Researcher: The target is an N-acetyltransferase from Pseudomonadota: MTTPRITPPEDAIRHDDGERNGTFFVEREGRRVAELTYRMLGETALVDHTWVDPKLRGGKLAPKLVEAVVEWARHENRKISPACSYVRMVMDRHPDAYRDVRKP

The starting design is a 94-residue minibinder: NNPHQTVSAKQIKLFHEHLKAMLRKNMAEAPDKEAQKSVLIDARYSRENFLDLLRGTAKNEKDPKNKKEIEELIPIIGKSLSKMIKEFEAIVNQ

A model of the two together, with the target as the first chain:
């Protein structure tokens, strides 16, 4: 009996974390297919860009990017200001889920 | 432990220049007018949220000099971003 081998998922969320800005992104075969960017002002991350390759829109990539930035903000004790239409829509539709992390 | 830094006028000015640079970049890279319109919608959200963040920062600021500096920047930054957005909108809507 062989031990199952775990392969990293192709759509793993990566994070380029700069001190004053950052990007959460997904690559497929070396090509960026989705990203979410933010810039810090104090302890607030202003999320100002969410993009998914048009051929991949409507799937799970944009929700996964939002989940990643939210979990990051919670762990780092940061707040999110949703400054793009997608993230604003997600947080407006689920206010109780994001009350702890959304900048008032 | 070192808390996160208080927000200074210098950081606010750098953030303002960042938002302007991002708007120029995103408009230049947009492949068509529909993408440009989407960029401009997001720019208006960025302006609105940044100004709200600045107003809250000023309200909670305890150093009177820093508070006054932030309050003076709010209308300047608001007008600067609005002007830039309107200039791009005029081009897109021709």
């Amino acid at each position: 009996m062989t031990t199952p081998r775990i392969t990293p998922p192709e759509d793993a969320i990566r994070h380029d974390d700069g001190e004053r800005n950052g990007t959460f992104f997904v690559e497929r075969e070396g090509r960026r297919v989705a990203e979410l960017t933010y810039r810090m002002l104090g302890e607030t991350a202003l999320v100002d860009h969410t993009w998914v390759d048009p051929k991949l829109r409507g799937g799970k990539l944009a929700p996964k990017l939002v989940e990643a930035v939210v979990e990051w903000a919670r762990h780092e004790n940061r707040k999110i200001s949703p400054a793009c239409s997608y993230v604003r829509m997600v947080m407006d539709r689920h206010p109780d889920a994001y009350r702890d992390v959304r900048k008032p | 432990n070192n808390p996160h830094q208080t927000v200074s006028a210098k950081q606010i000015k750098l953030f303002h220049e960042h938002l302007k640079a991002m708007l120029r970049k995103n408009m230049a890279e947009a492949p068509d007018k529909e993408a440009q319109k989407s960029v401009l919608i997001d720019a208006r959200y960025s302006r609105e949220n940044f100004l709200d963040l600045l107003r809250g920062t000023a309200k909670n600021e305890k150093d009177p000099k820093n508070k006054k500096e932030i309050e003076e920047l709010i209308p300047i930054i608001g007008k600067s971003l609005s002007k830039m957005i309107k200039e791009f909108e005029a081009i897109v809507n021709q």

Where do they meet?

Modeller: Two binder helices and a loop lie against the target's strand residues around Leu41 and its stretch from Ser81 to Arg88. All structures and binding effects here are computed predictions, not experimental measurements.

Researcher: What does tyrosine in place of His4 do in the binder's loop?

Modeller: It is predicted to destabilize the complex. His4 has no steady target contact, and the variant cannot be placed reliably, so contacts do not explain the result.

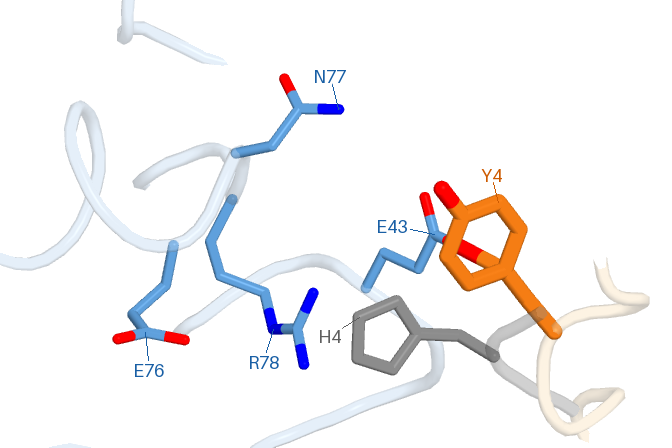
Tyrosine (orange) in place of His4 (gray), with target Glu43, Glu76, Asn77 and Arg78 (blue). The close-ups each come from a single predicted structure, whose polar contacts are dashed; the text counts only contacts that most of the models share.

Researcher: And tyrosine in place of Thr57, in helix 2?

Modeller: The calculation strongly favors it, and it becomes the working design. Threonine makes no lasting contact, whereas tyrosine rests against target Leu41 and hydrogen-bonds to its backbone, so the longer reach probably helps. Elsewhere, binder Met22 meets target Asp48, while binder Asp42 loses a hydrogen bond to target Ser85.

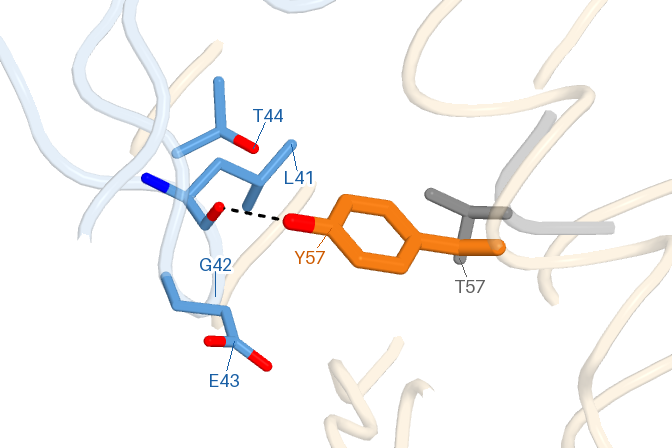
Tyrosine in place of Thr57, with target Leu41 through Thr44.

Researcher: What about isoleucine in place of Phe15, in helix 1?

Modeller: That is a far poorer predicted binder. Phenylalanine covers target Arg39, Met40, Leu41 and Leu46, and with isoleucine no dependable binding arrangement emerges. The smaller, branched side chain probably cannot span this patch.

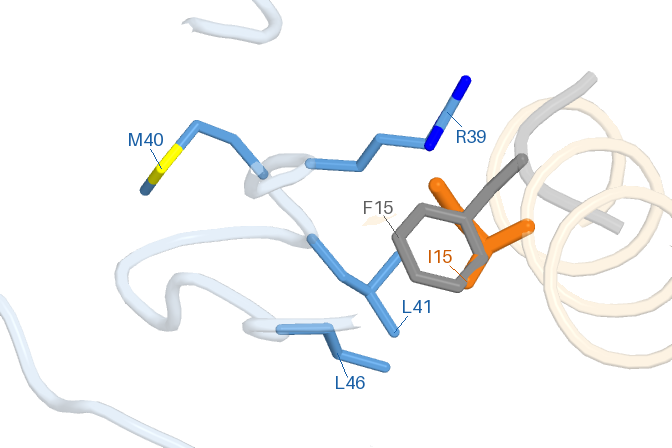
Isoleucine in place of Phe15, with target Arg39, Met40, Leu41 and Leu46.

Researcher: How does valine in place of Tyr57 fare?

Modeller: It is disfavored by the calculation, so tyrosine stays. Both the packing and the backbone hydrogen bond at target Leu41 disappear, although binder Asp42 recovers its bond to target Ser85. Like threonine, valine seems too short.

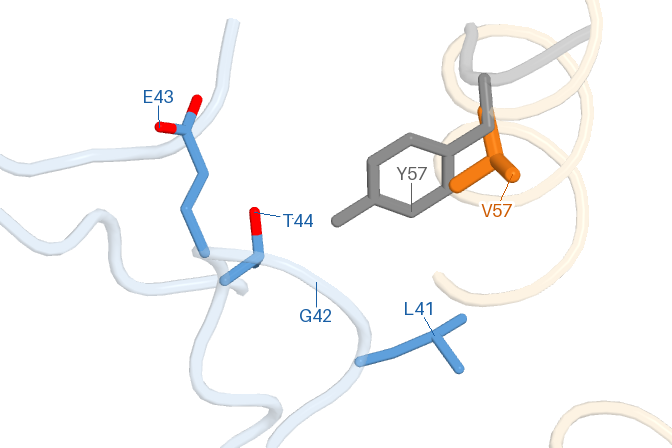
Valine in place of Tyr57, with target Leu41 through Thr44.

Researcher: Aspartate in place of Asn49, in helix 2?

Modeller: This is predicted to destabilize the complex greatly. Asparagine hydrogen-bonds to the target's Ser81, Arg88 and Pro82 backbone, and lies against Ala83. The variant's placement is uncertain. Aspartate has a similar shape but cannot donate a hydrogen bond, which the proline's carbonyl probably needs.

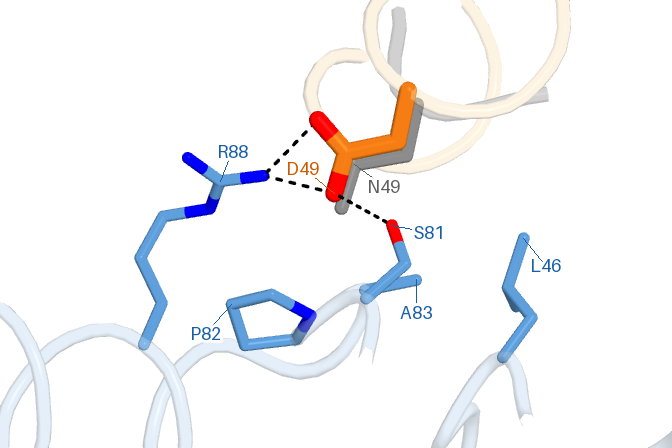
Aspartate in place of Asn49, with target Ser81, Pro82, Ala83 and Arg88.

Researcher: Back in the loop, what about leucine in place of Val7?

Modeller: It makes a poorer predicted binder. Either side chain touches target Leu41. Binder Tyr57 gains a hydrogen bond to the target's Glu43 backbone, while binder Met22 leaves target Asp48. These shifts offer no clear explanation.

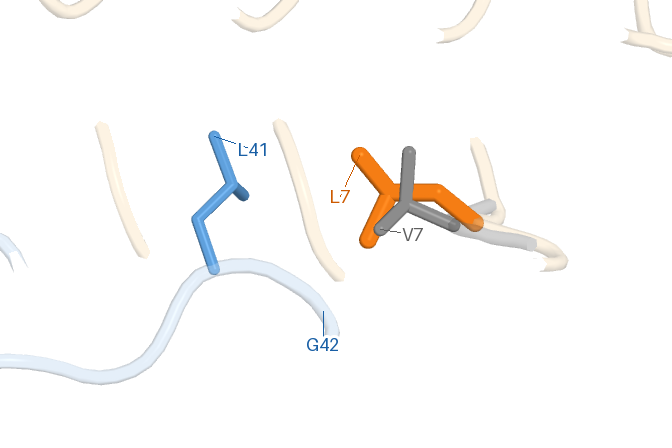
Leucine in place of Val7, with target Leu41 and Gly42.

Researcher: And tryptophan in place of Phe15?

Modeller: The calculation disfavors it. The binder sits differently, with tryptophan touching target Leu46 and Ala83 and hydrogen-bonding to Ser81, while the contacts with Arg39, Met40 and Leu41 are gone. Taken with isoleucine, this suggests that the patch suits phenylalanine's particular size and shape.

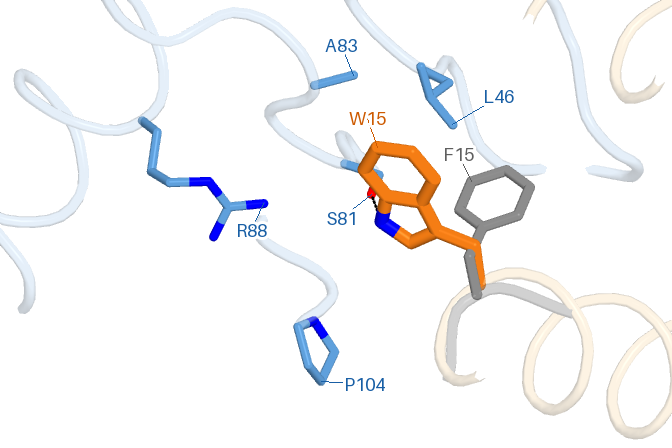
Tryptophan in place of Phe15, the old binder overlaid on the new pose, with target Leu46, Ser81 and Ala83.

Researcher: What happens with tyrosine in place of Ser46, in helix 2?

Modeller: The change is predicted to destabilize the complex. Serine hydrogen-bonds to the target's Ala83 backbone. Tyrosine bonds to the backbone of target Asp48 instead and presses against Leu46, Asp48 and Ala83. Its bulk may cost more than those contacts return.

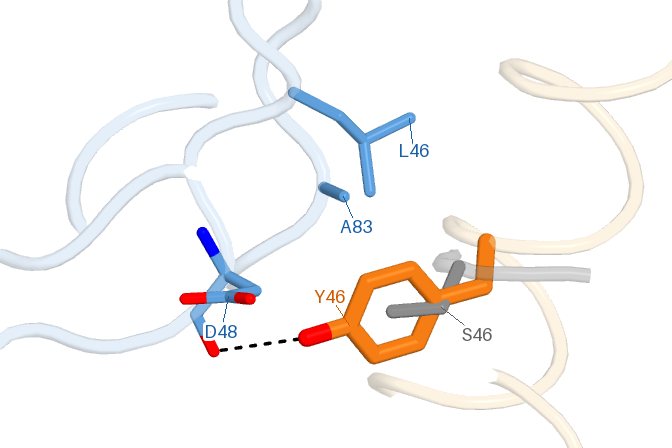
Tyrosine in place of Ser46, with target Leu46, Asp48 and Ala83.

Researcher: Aspartate in place of His18, in helix 1?

Modeller: This is a far better predicted binder and becomes the working design. Histidine leans on target Arg39, whereas aspartate forms a salt bridge with target Arg20. A negative charge plausibly suits this arginine-bearing surface. Binder Asn2 also gains a hydrogen bond to target Glu43, and binder Leu19 now meets target Arg39.

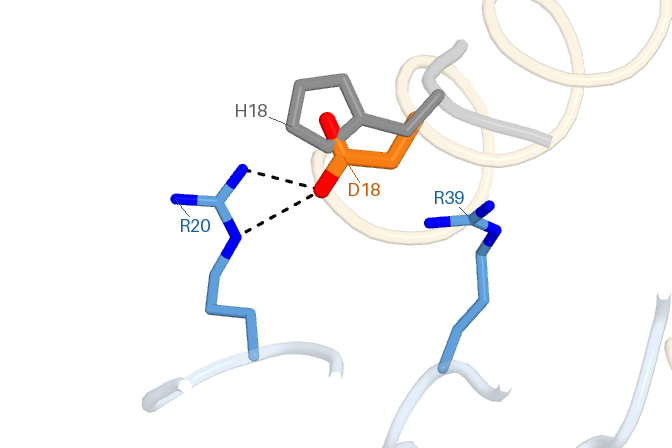
Aspartate in place of His18, with target Arg20 and Arg39.

Researcher: How about histidine in place of Gln5, in the loop?

Modeller: Predicted binding is about the same, so glutamine stays. It lies against target Gly42 and Glu43, while histidine only grazes Glu43, and binder Asn2 loses its hydrogen bond there. These loop contacts appear to matter little.

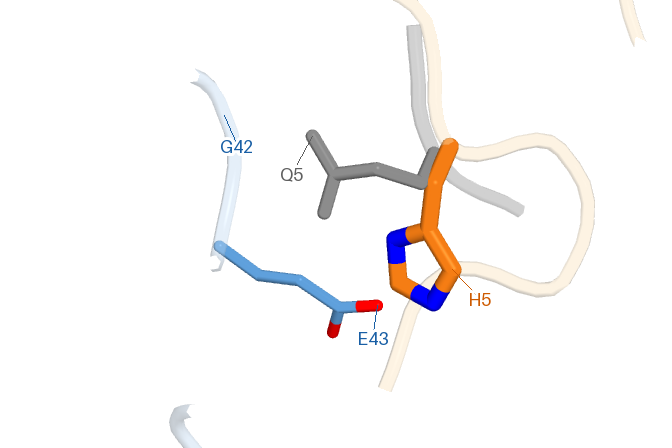
Histidine in place of Gln5, with target Gly42 and Glu43.

Researcher: And leucine in place of Asn1, at the binder's tip?

Modeller: The calculation has no real preference, and the change is not kept. Neither residue stays in touch with the target, so a hydrophobic side chain presumably has nothing to cover.

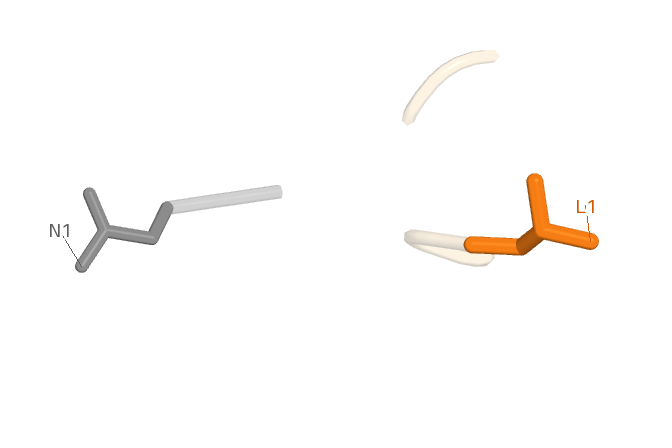
Leucine in place of Asn1, the old binder overlaid on the new pose, with no target residue close enough to draw.

Researcher: What does tyrosine in place of Gln11 do in helix 1?

Modeller: It leaves predicted stability roughly unchanged and is not carried forward. Glutamine just brushes target Leu41, while tyrosine settles against Arg20 and Leu41 and hydrogen-bonds to the Met40 backbone. Binder Leu19 shifts from target Arg39 to Leu46, and binder Asn2 releases target Glu43. The gains and losses may cancel.

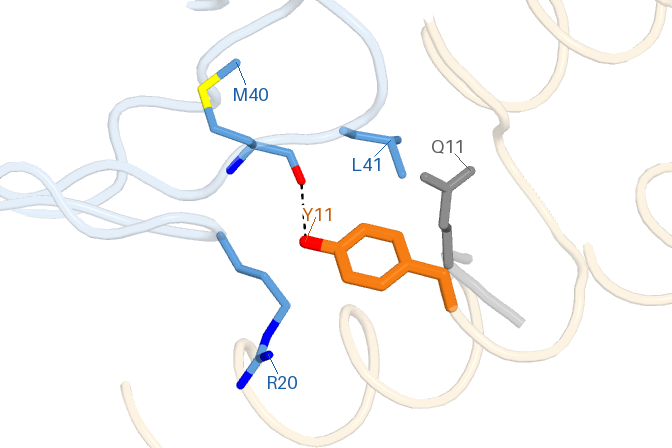
Tyrosine in place of Gln11, with target Arg20, Met40 and Leu41.

Researcher: Valine in place of Leu53, in helix 2?

Modeller: That variant is a poorer predicted binder. Leucine reaches target Leu41, Thr44 and Lys103, but valine reaches only Thr44, probably leaving the space underfilled. At target Glu43, binder Tyr57 gains a backbone hydrogen bond and binder Asn2 loses its bond.

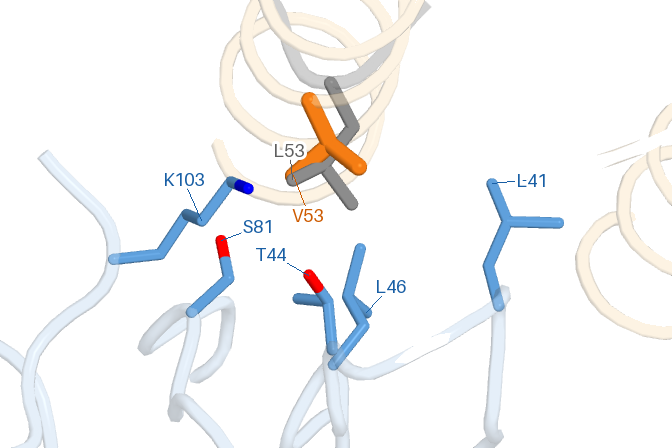
Valine in place of Leu53, with target Leu41, Thr44 and Lys103.

Researcher: On the same helix, what about glutamate in place of Tyr45?

Modeller: It is disfavored by the calculation. Tyrosine lies across target Ala83, Ser85 and Arg88. Glutamate gives up Ser85 and forms a salt bridge with Arg88, but binder Glu48 loses its own bridge to that arginine, and binder Gln5 leaves target Gly42. The change seems to swap one bridge for another while sacrificing the ring's packing.

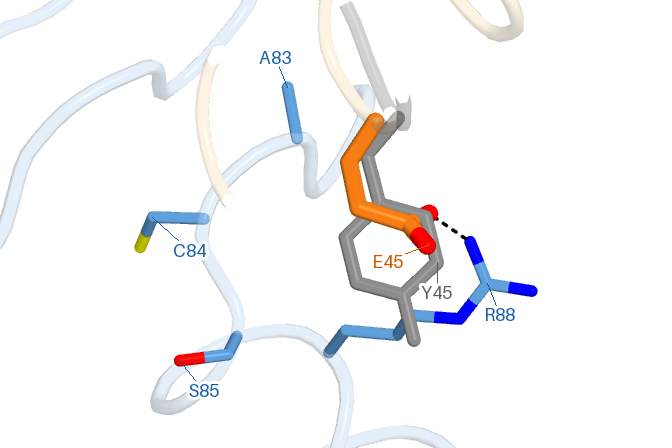
Glutamate in place of Tyr45, with target Ala83, Ser85 and Arg88.

Researcher: And proline in place of Leu53?

Modeller: Proline is predicted to destabilize the complex severely. It holds none of leucine's contacts with target Leu41, Thr44 and Lys103. Lacking a backbone amide hydrogen, it may also distort helix 2.

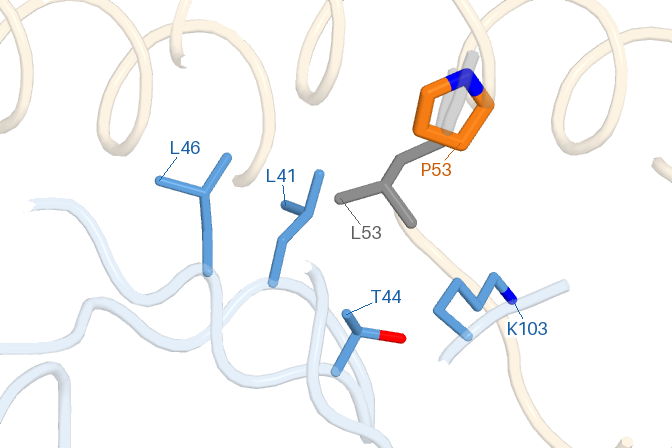
Proline in place of Leu53, with target Leu41, Thr44 and Lys103.

Researcher: How does tyrosine in place of Leu19 fare in helix 1?

Modeller: The calculation strongly disfavors it. Leucine touches target Arg39, whereas tyrosine meets Leu46. Binder Ser46 gains a hydrogen bond to the target's Ala83 backbone, but binder Asn2, Gln5 and Tyr45 lose contacts with target Glu43, Gly42 and Ala83, respectively. Such scattered losses suggest that the ring nudges the interface out of position.

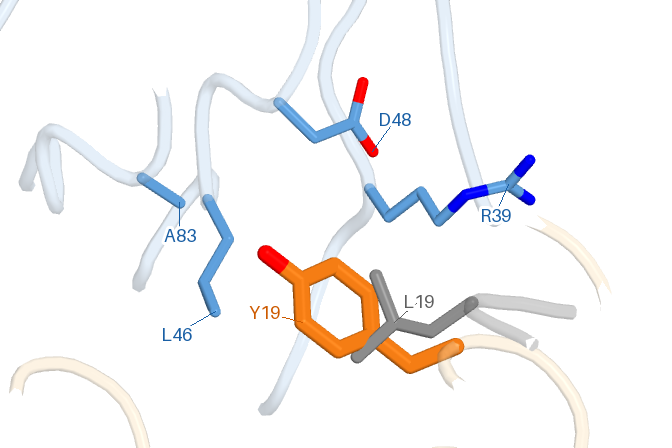
Tyrosine in place of Leu19, with target Arg39, Leu46, Asp48 and Ala83.

Researcher: Phenylalanine in place of Leu53?

Modeller: It gives a much poorer predicted binder. The ring keeps leucine's partners and adds target Leu46 and Ser81, while binder Asn2 and Gln5 both lose target Glu43. The added contacts may reflect crowding in a space sized for leucine.

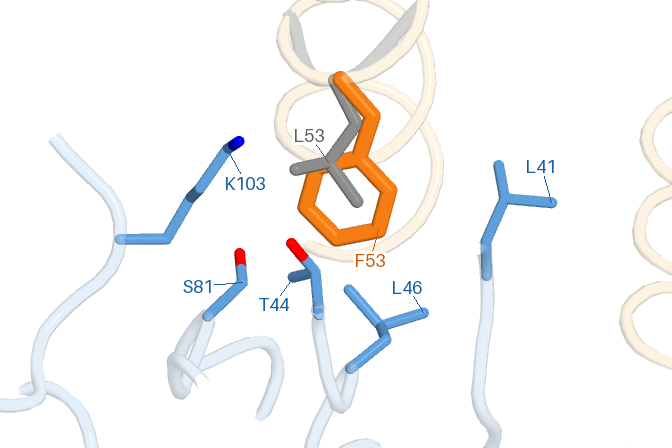
Phenylalanine in place of Leu53, with target Leu41, Thr44, Leu46, Ser81 and Lys103.

Researcher: What about phenylalanine in place of Met22, in helix 1?

Modeller: This change is predicted to stabilize the complex and joins the working design. The ring retains methionine's contacts with target Arg39 and Asp48 and extends to His49. Binder Leu14 also meets target Arg20, though binder Asn2 loses its bond to target Glu43. A broad, rigid side chain probably covers this strand surface better than a flexible one.

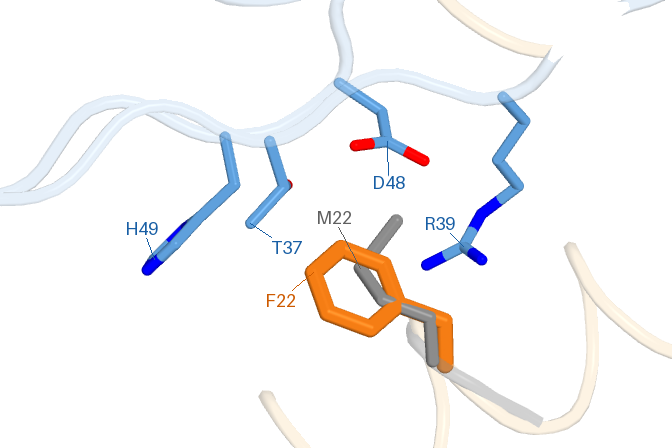
Phenylalanine in place of Met22, with target Thr37, Arg39, Asp48 and His49.

Researcher: And serine in place of Leu53?

Modeller: Serine is heavily disfavored by the calculation. It only skims target Leu41, Thr44 and Lys103, against which leucine packs, and binder Asn49 loses its contact with target Ala83. It is probably too small and polar for this space.

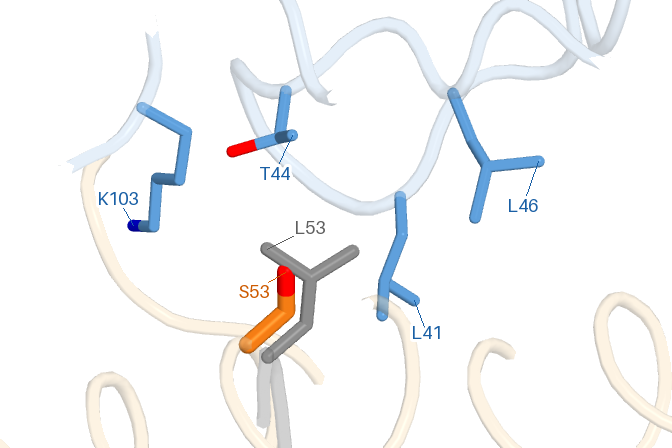
Serine in place of Leu53, with target Leu41, Thr44 and Lys103.

Researcher: Which design comes out best overall?

Modeller: The one with tyrosine in place of Thr57, aspartate in place of His18 and phenylalanine in place of Met22. It is a far better predicted binder than the start, and its sequence is: NNPHQTVSAKQIKLFHEDLKAFLRKNMAEAPDKEAQKSVLIDARYSRENFLDLLRGYAKNEKDPKNKKEIEELIPIIGKSLSKMIKEFEAIVNQ

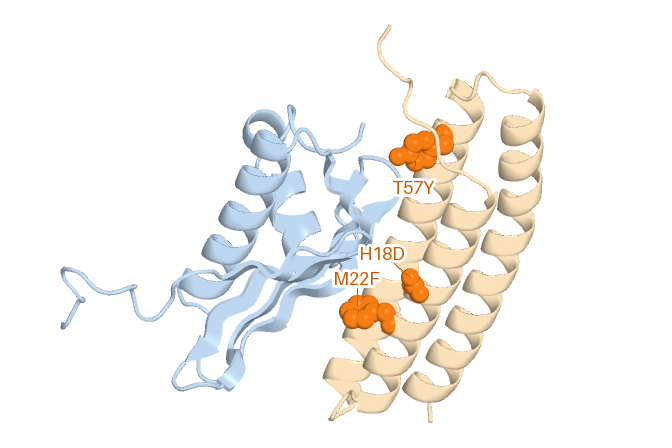
The final complex, with the target pale blue, the binder pale orange and the changed side chains Asp18, Phe22 and Tyr57 as orange spheres.

Researcher: So what does this target want from a binder?

Modeller: The predictions favor well-fitted packing around target Leu41, supplied by the binder's valine at 7, phenylalanine at 15, leucine at 53 and a tyrosine at 57 that also reaches the target backbone. Along helix 1, they favor aspartate at 18 to pair with target Arg20, and phenylalanine at 22 to cover target Arg39, Asp48 and His49. Facing the target's stretch from Ser81 to Arg88, they prefer tyrosine's ring at 45, a small serine at 46 and asparagine's hydrogen-bond donor at 49.

They argue against shrinking or enlarging the side chains at binder positions 15 and 53, and against proline at 53, leucine at 7, tyrosine at 4, 19 or 46, and negative charge at 45 or 49. The changes at 1, 5 and 11 make little difference. Extra contacts alone do not improve predicted binding here: a side chain apparently has to suit its spot in size, shape and charge.